The target was kynurenine formamidase from Armatimonas.

Target sequence: MSNLDIRDISYPLREGFPVWPGHEPVKLKIVKSHEAGDEVQVTDMAIGCHTGTHLDAPRHFVAGGGLVDKLDLNTLIGECTVVCYDGDGPLDKAWFEAQALPNPVTRLLLHCKIHDGKLDESRFFSNYVGITEDAAQYLVERGLKLIGTDYLSIGPFYGGNPETHRALLGPAVIIVEGLDLRGVAAGTYTLVCLPLSLPTDGAPCRAVLLPAGAL

Starting minibinder sequence: GLRKIILTAKEKKALGDIHEELSDEEYEMFMKFVKEHPNADSYTLTFWFIVQELGVSEEDLREQIKKKMQ

Predicted starting complex, target first:
């Protein structure tokens, strides 16, 4: 039996992790510790459902939409395509049309070079790259079931954010945000992206890539 | 609420560049301002934060945006 070559594409959560403006910060509180003479180590945590590496469920933008604990796990595990972008403007339909995407492009991850290391900083980076509504519509038409990005939102901060989310979540495309794609080259991989089983509009997840065909 | 602001895509990018230049103290003020205006869109929030909390006139901010576009 060979060992799997597993790449963790999740950010370690910490106090001070950047959050979407207005969201509550990450809290990690040690309530019992070996250092204090306790027999056990116990930490309480409080985090928002859309904090760190996380998924968005349809309920996030669709009234009555599905919740995280009912997502189809077959969507969250499988072959994915990684594309890389070196620019700083929004990704529109024309950009995706120019990529050699599979048909269907079931699971797509966006590695935007300007995001590399940004979630190691303390401040929210408002000029992150998002995709436009027409790009989201194009990808849905091309069979998209899951899209991931390496900053805190798939839609641009400055205009069109709700439209992009609705274009994806309306047809129940799962959005993964806050991925750590540093060092990940464009190509084909196997994604495993599993959230906490919560009856909520989003949830933290652990995301990994394996080699193509590994499962 | 905040009066809605209409900006071109280039103007929005320039506003984002101005936002990235905020000091740490100004950034913390912005985060508080966001909580006070939960229904405003992002560029309307950013525009009016700079005008109302940092004391930049609307005219002066529009001129700063124009300069950033060049």
């Amino acid at each position: 039996m060979s060992n799997l070559d597993i790449r963790d594409i999740s950010y370690p959560l910490r106090e001070g992790f950047p959050v979407w403006p207005g969201h509550e910060p990450v809290k990690l509180k040690i309530v019992k510790s070996h250092e204090a003479g306790d027999e056990v180590q116990v930490t309480d945590m409080a985090i928002g459902c859309h904090t760190g590496t996380h998924l968005d469920a349809p309920r996030h933008f669709v009234a009555g939409g599905g919740l995280v604990d009912k997502l189809d796990l077959n969507t969250l595990i499988g072959e994915c395509t990684v594309v890389c972008y070196d620019g700083d403007g929004p990704l529109d339909k024309a950009w995706f049309e120019a990529q050699a995407l599979p048909n269907p492009v079931t699971r797509l991850l966006l590695h935007c070079k300007i995001h590399d290391g940004k979630l190691d900083e303390s401040r929210f980076f408002s000029n992150y790259v998002g995709i436009t509504e027409d790009a989201a519509q194009y990808l849905v038409e091309r069979g998209l079931k899951l899209i991931g990005t390496d900053y805190l939102s798939i839609g641009p901060f400055y205009g069109g954010n709700p439209e992009t989310h609705r274009a994806l979540l309306g047809p129940a495309v799962i959005i993964v945000e806050g991925l750590d794609l540093r060092g990940v080259a464009a190509g084909t991989y196997t994604l495993v992206c599993l959230p906490l089983s919560l009856p909520t509009d989003g949830a933290p997840c652990r995301a990994v890539l394996l080699p193509a065909g590994a499962l | 609420g905040l009066r809605k602001i209409i900006l071109t895509a280039k103007e929005k990018k320039a506003l984002g560049d101005i936002h990235e230049e905020l000091s740490d103290e100004e950034y913390e003020m912005f985060m508080k301002f966001v909580k006070e205006h939960p229904n405003a869109d992002s560029y309307t929030l950013t525009f009016w934060f700079i005008v109302q909390e940092l004391g930049v006139s609307e005219e002066d901010l529009r001129e700063q945006i124009k300069k950033k576009m060049q």

All structures and binding effects described here were computed rather than measured.

## Variant 1: Y27Q

Introducing Y27Q into the starting design loosened its predicted grip on the target. Tyr27, in binder helix 2, had rested against target Arg123 and Phe124 and hydrogen-bonded to the Phe124 backbone. The glutamine variant could not be placed reliably on the target. Glutamine can also donate hydrogen bonds, but it probably lacked the reach and flat packing surface of tyrosine. The starting design remained the current lead.

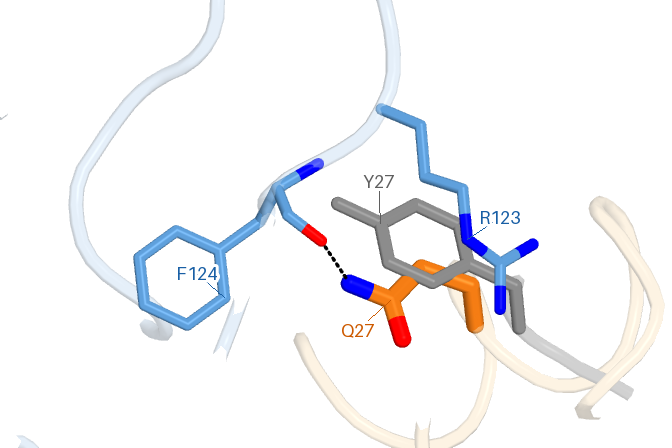
Y27Q beside target Arg123 and Phe124, with the old side chain in gray, the new one in orange and target residues in blue. In every panel, a dashed line is a polar contact in that particular model; the text follows the consensus of the predictions, so the two can differ.

## Variant 2: L15V

The main finding for L15V was that it left the predicted interaction about the same. In binder helix 1, leucine and valine each only grazed target Tyr158, so a smaller hydrophobic side chain appeared sufficient. A new hydrogen bond from the binder's Gly16 backbone to target Asn127 brought no clear benefit, and the swap was not kept.

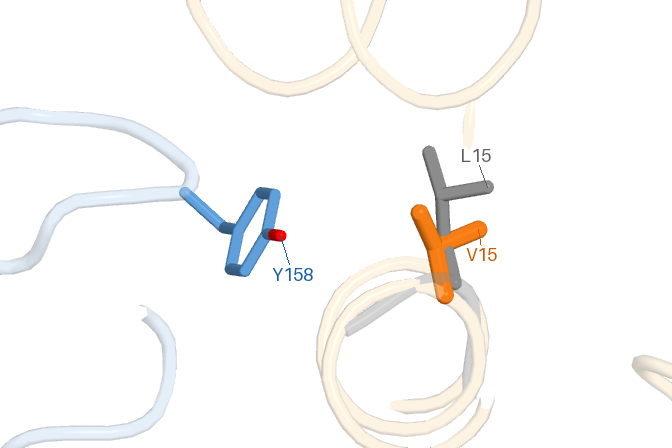
L15V near target Tyr158.

## Variant 3: F30L

F30L yielded a binder predicted to hold the target less firmly than the current lead. Phe30, in binder helix 2, had made only glancing contact with target Pro21, yet the leucine variant had no dependable binding pose. That contact alone hardly explained the loss, and the ring may also have supported the binder's own packing. Phe30 was retained.

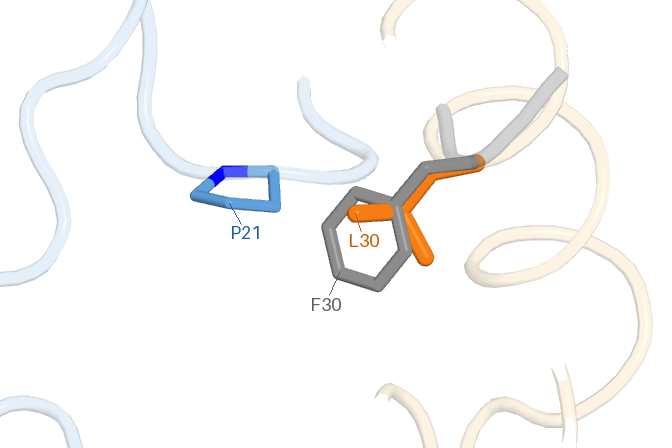
F30L near target Pro21.

## Variant 4: G16N

Following G16N, predicted binding was far weaker. Gly16, in binder helix 1, had lain just within reach of target Ser126, Asn127 and Tyr158, and with asparagine no well-defined complex emerged. Because glycine has no side chain, it probably let the helix approach these loops more closely than asparagine could allow. The swap was discarded.

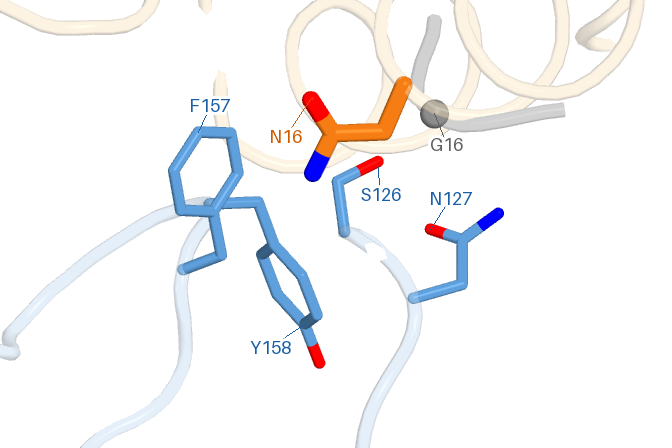
G16N among target Ser126, Asn127, Phe157 and Tyr158.

## Variant 5: E20D

E20D ranked as a large gain in predicted binding. Glu20, in binder helix 1, had packed against target Phe125 and hydrogen-bonded to the backbone and side chain of Ser126. Aspartate kept these contacts while adding packing against Ser126 and a hydrogen bond to the target's Asn127 backbone. Elsewhere in the binder, the Gly16 backbone bonded to target Ser126, His19 settled against the same serine, and Ser42 met target Tyr158.

Aspartate carries the same charge on a side chain shorter by one methylene group, which probably let the helix sit more snugly along the loop. This variant became the current lead.

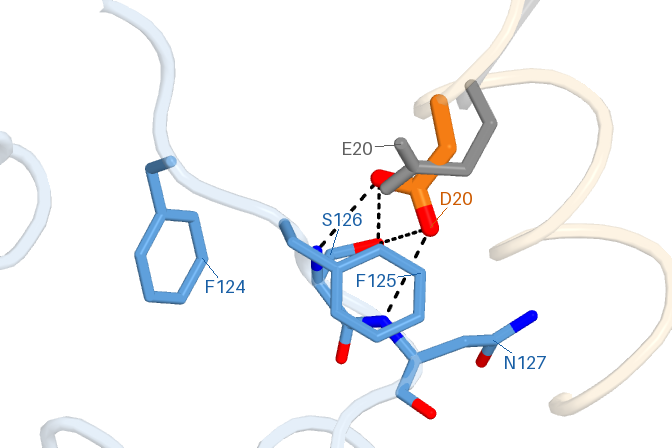
E20D beside target Phe124, Phe125, Ser126 and Asn127.

## Variant 6: V34R

Adding V34R to the current lead greatly loosened its modelled hold on the target. Val34, in binder helix 2, had made nonpolar contact with target Pro21, whereas the arginine variant could not be positioned with confidence. A proline ring offers no partner for a charge, and the long arginine was probably a poor fit in both size and polarity. The swap was not kept.

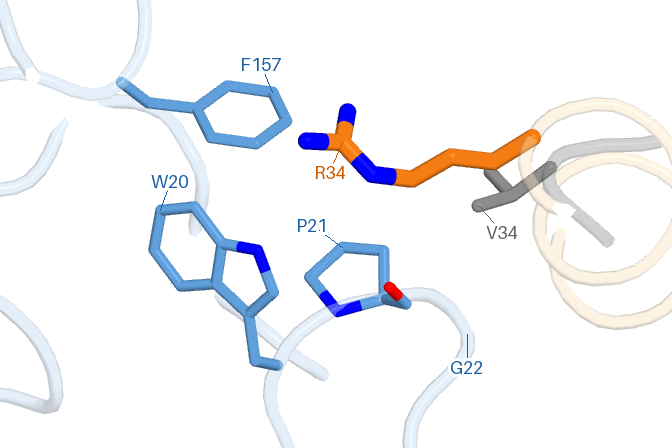
V34R near target Trp20, Pro21, Gly22 and Phe157.

## Variant 7: K12H+T46K

The key result for K12H+T46K was a much weaker predicted interaction. Binder Lys12 in helix 1 and Thr46 in helix 3 had both leaned on target Tyr158, and the variant gave no reliable pose. Histidine may have replaced the flexible stem of Lys12 poorly, or the new lysine may have crowded the tyrosine. The two effects could not be separated, and neither swap was carried forward.

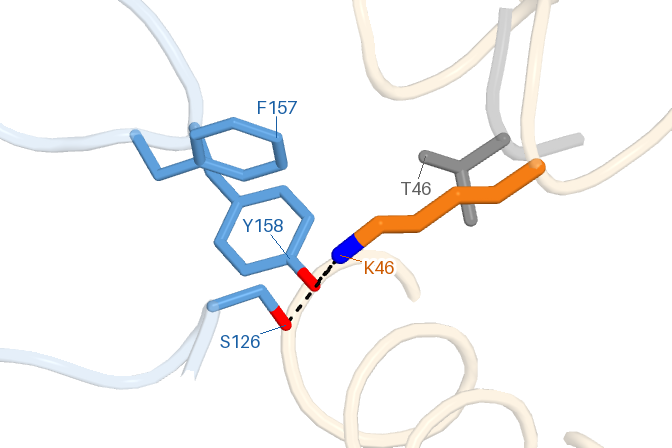
T46K near target Ser126, Phe157 and Tyr158.

## Variant 8: L22W

L22W produced a binder expected to grip the target less firmly than the current lead. Leu22, in the loop between binder helices 1 and 2, had hydrogen-bonded through its backbone to target Arg123, and tryptophan did the same. The contacts therefore did not explain the decline, although the bulky ring may have suited the binder's loop less well. Leu22 was retained.

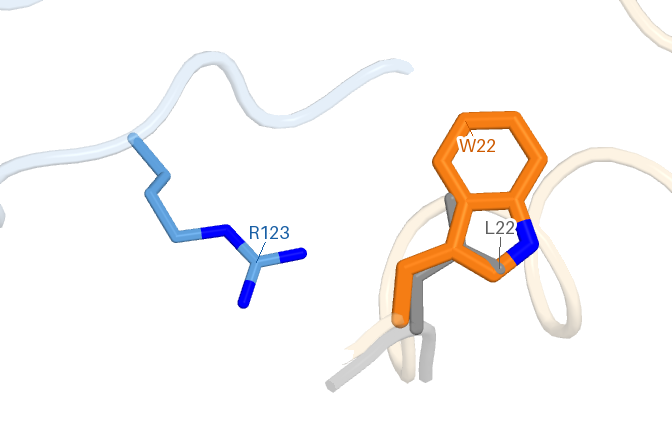
L22W beside target Arg123.

## Variant 9: H19I

After H19I, computed binding was far weaker. His19, in binder helix 1, had both hydrogen-bonded to and packed against target Ser126. Isoleucine only brushed target Arg123, Ser126 and Tyr158, and binder Phe30 lost the packing against target Pro21 that it had in the current lead. An isoleucine side chain cannot form hydrogen bonds, which probably made it a poor partner for the serine hydroxyl. The swap was discarded.

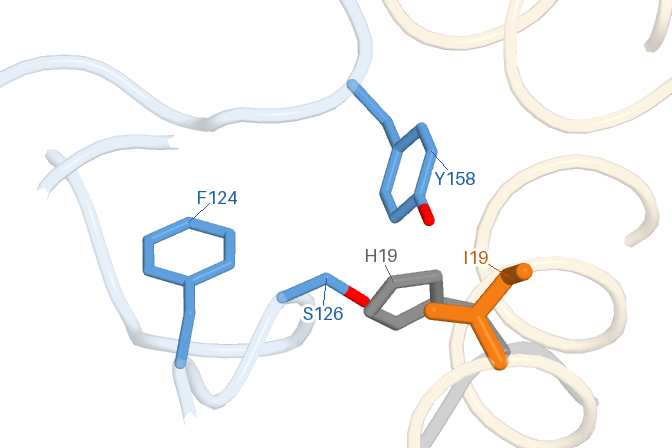
H19I among target Phe124, Ser126 and Tyr158.

## Variant 10: K12M+V34A

K12M+V34A counted as a gain in predicted binding. In binder helix 1, Met12 lay against target Tyr158 as lysine had, and in helix 2, Ala34 preserved valine's contact with target Pro21. Binder Thr46 also gained a hydrogen bond to Tyr158.

Methionine offers a flexible, uncharged surface suited to an aromatic ring, while alanine may have allowed a closer approach to the proline. Neither swap was tested alone, so the gain belonged to the pair. Both joined E20D in the current lead.

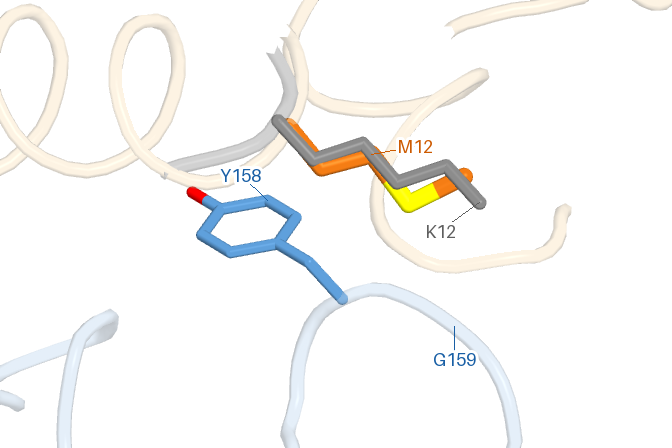
K12M beside target Tyr158 and Gly159.

## Variant 11: D20E

Placing D20E in the current lead loosened its predicted grip. The restored glutamate in binder helix 1 still touched target Phe125 and hydrogen-bonded to Ser126, but it lost aspartate's packing against Ser126 and its bond to the Asn127 backbone. Binder Lys13 also lost its salt bridge to target Asp88 and its backbone bond to Asn127, and binder His19 no longer packed against Ser126. These losses suggested that the longer side chain displaced the helix. Asp20 was retained.

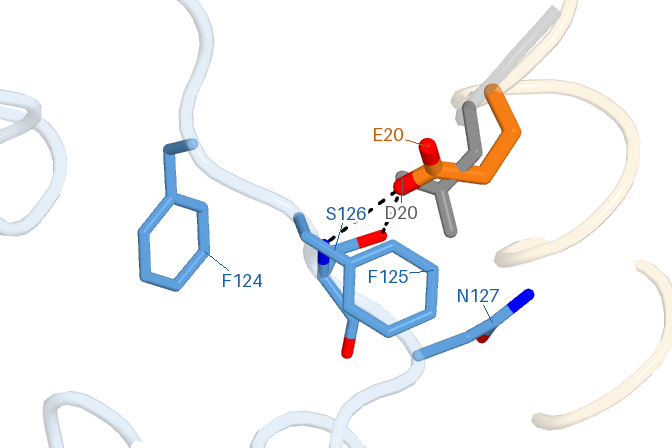
D20E beside target Phe124, Phe125, Ser126 and Asn127.

## Variant 12: Y43E

The central observation for Y43E was that it greatly strengthened the predicted interaction. Tyr43, in binder helix 3, had rested on target Tyr158, whereas glutamate hydrogen-bonded to the backbone of target Gly159. Binder Met12 extended its packing to Gly159, and the hydrogen bond from binder Thr46 to Tyr158 disappeared.

A carboxylate is a good acceptor for a backbone NH, and the new arrangement apparently outweighed the contacts given up. The swap was carried forward with K12M+E20D+V34A as the current lead.

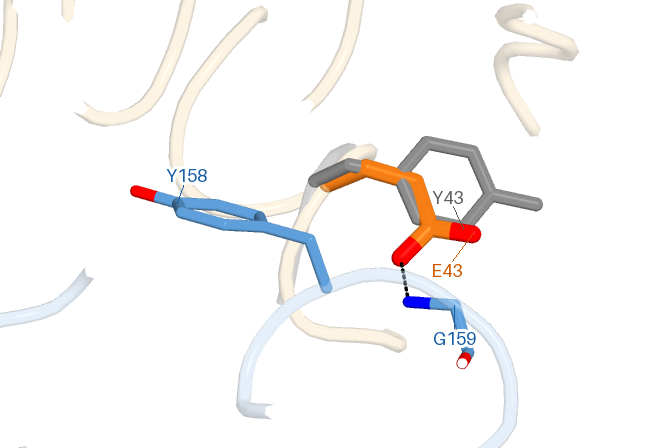
Y43E beside target Tyr158 and Gly159.

## Variant 13: L15G

L15G gave a binder predicted to hold the target far less firmly than the current lead. Leu15, in binder helix 1, had only skimmed target Tyr158, and glycine made no persistent target contact. Binder Ala9 and Glu43 gained packing against Tyr158, and the binder's Ser23 backbone bonded to target Arg123. However, binder Met12 lost its contact with target Gly159, and binder Lys13 lost its links to target Asp88 and Asn127.

Since valine had been tolerated here, a hydrophobic side chain probably served to hold helix 1 in place, which flexible glycine could not do. The swap was discarded.

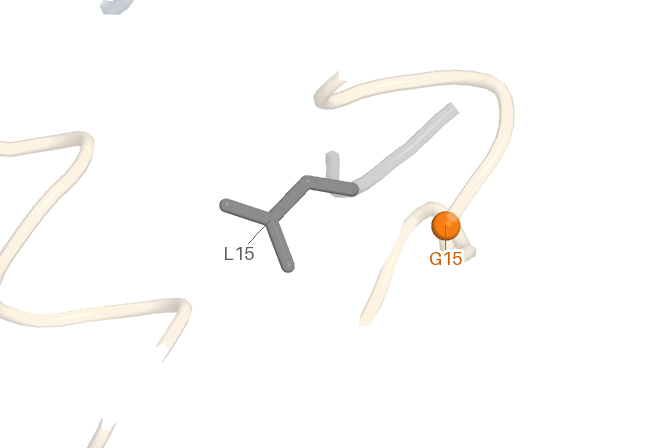
L15G, with the previous binder laid onto the new pose and no target residue close enough to be drawn.

## Variant 14: T46M

Following T46M, modelled binding was much weaker. In binder helix 3, methionine packed against target Tyr158 as threonine had. Binder Leu15 and His19 even gained packing against target Tyr158 and Phe124, respectively, so the contacts did not account for the result. A preference for a compact residue at position 46 would fit both this variant and K12H+T46K, although that pair did not isolate the position. Thr46 was retained.

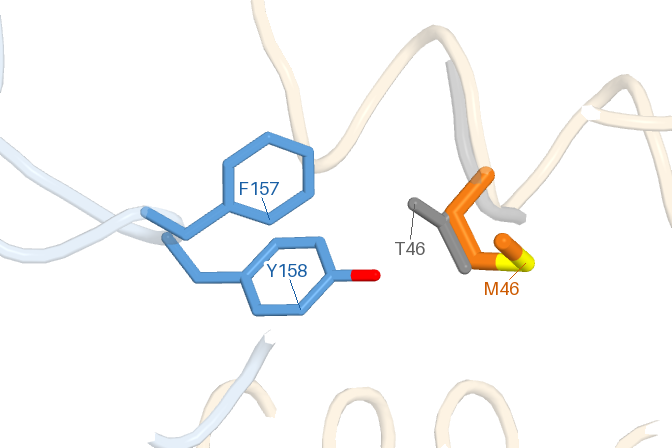
T46M beside target Phe157 and Tyr158.

## Variant 15: L22Q

L22Q registered as a loss in predicted binding. The backbone hydrogen bond from this binder loop position to target Arg123 persisted, but binder Gly16 and His19 lost their hydrogen bonds to target Ser126, and His19 also lost its packing there. Together with L22W, this suggested that leucine's size and nonpolar character helped to position the loop and the adjoining helix. The swap was not kept.

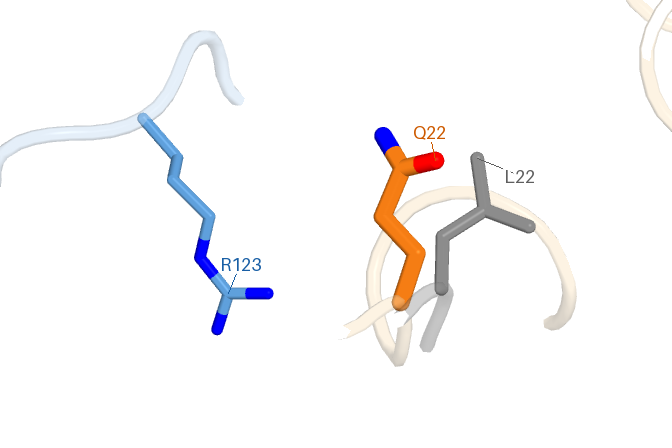
L22Q beside target Arg123.

## Variant 16: D20E

Grafting D20E onto the current lead, which now contained Glu43, again loosened its predicted grip. As before, glutamate in binder helix 1 gave up packing against target Ser126 and the bond to the Asn127 backbone. Binder Lys13 lost its links to target Asp88 and Asn127, and binder Gly16 its backbone bond to Ser126. A regained hydrogen bond from binder Thr46 to target Tyr158 did not compensate, and Asp20 stayed.

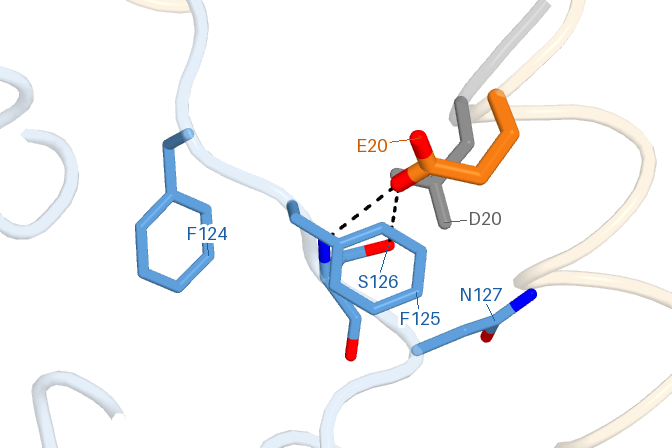
D20E with target residues Phe124 through Asn127.

## Variant 17: D20V

The main finding for D20V was that it sharply weakened the predicted interaction. Asp20, in binder helix 1, had engaged target Phe125, Ser126 and Asn127, whereas the valine variant had no trustworthy pose. Valine is compact but lacks side-chain hydrogen-bond acceptors. Alongside the glutamate variants, this implied that the site favored a residue that was both short and polar. The swap was discarded.

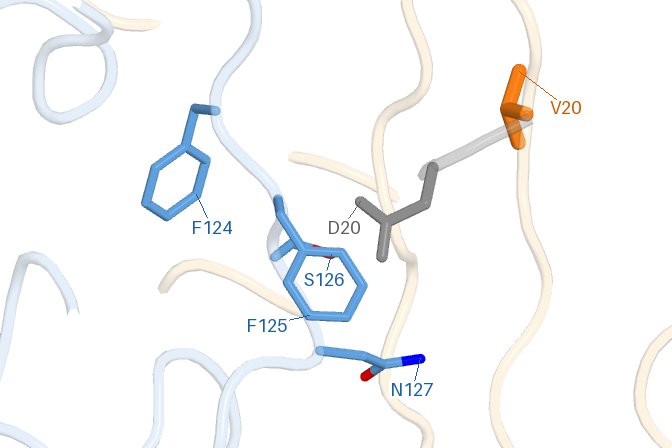
D20V laid onto the earlier design's pose, beside target Phe124, Phe125, Ser126 and Asn127.

## Final design and target preferences

The best design overall was variant 12, which carried K12M+E20D+V34A+Y43E. It ranked far above the starting design in predicted binding, and its interface was modelled with confidence.

Final sequence: GLRKIILTAKEMKALGDIHDELSDEEYEMFMKFAKEHPNADSETLTFWFIVQELGVSEEDLREQIKKKMQ

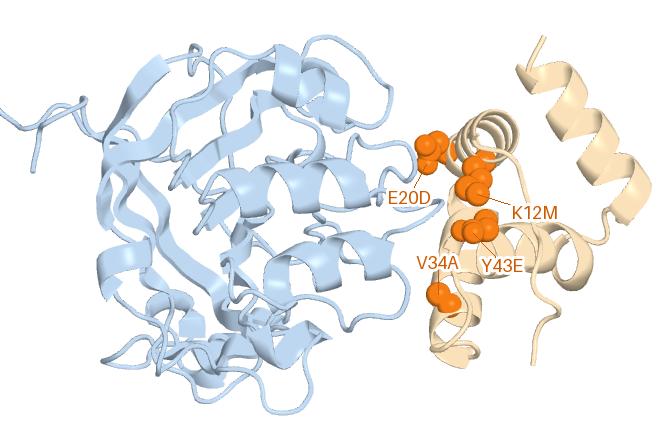
The final complex, with the target in pale blue, the binder in pale orange and the side chains that differ from the start as orange spheres.

The predictions favored a binder that fitted closely against the target's loops and hydrogen-bonded to their backbones. Along target Phe125 to Asn127, they favored a short carboxylate at binder position 20, a hydrogen-bonding histidine at 19 and glycine at 16. Binder Tyr27 supplied a ring and a hydrogen bond beside target Arg123 and Phe124. Salt bridges joined binder Lys13, Asp24 and Lys35 to target Asp88, Arg123 and Glu24, respectively, although those binder positions were never varied.

Around target Tyr158 and Gly159, the preferred binder residues were a hydrogen-bond-accepting glutamate at 43 and a compact threonine at 46. Methionine at 12 was favored jointly with a small alanine at 34, which faced target Pro21 alongside binder Phe30 and Met31. A hydrophobic residue at binder position 15 and leucine at 22 also mattered, probably as structural supports.

The predictions argued against lengthening binder residue 20, removing hydrogen-bonding groups at 19 or 20, and replacing the aromatic rings at 27 or 30. They also disfavored bulkier residues at 16, 34 or 46, glycine at 15, and a larger or more polar residue at 22.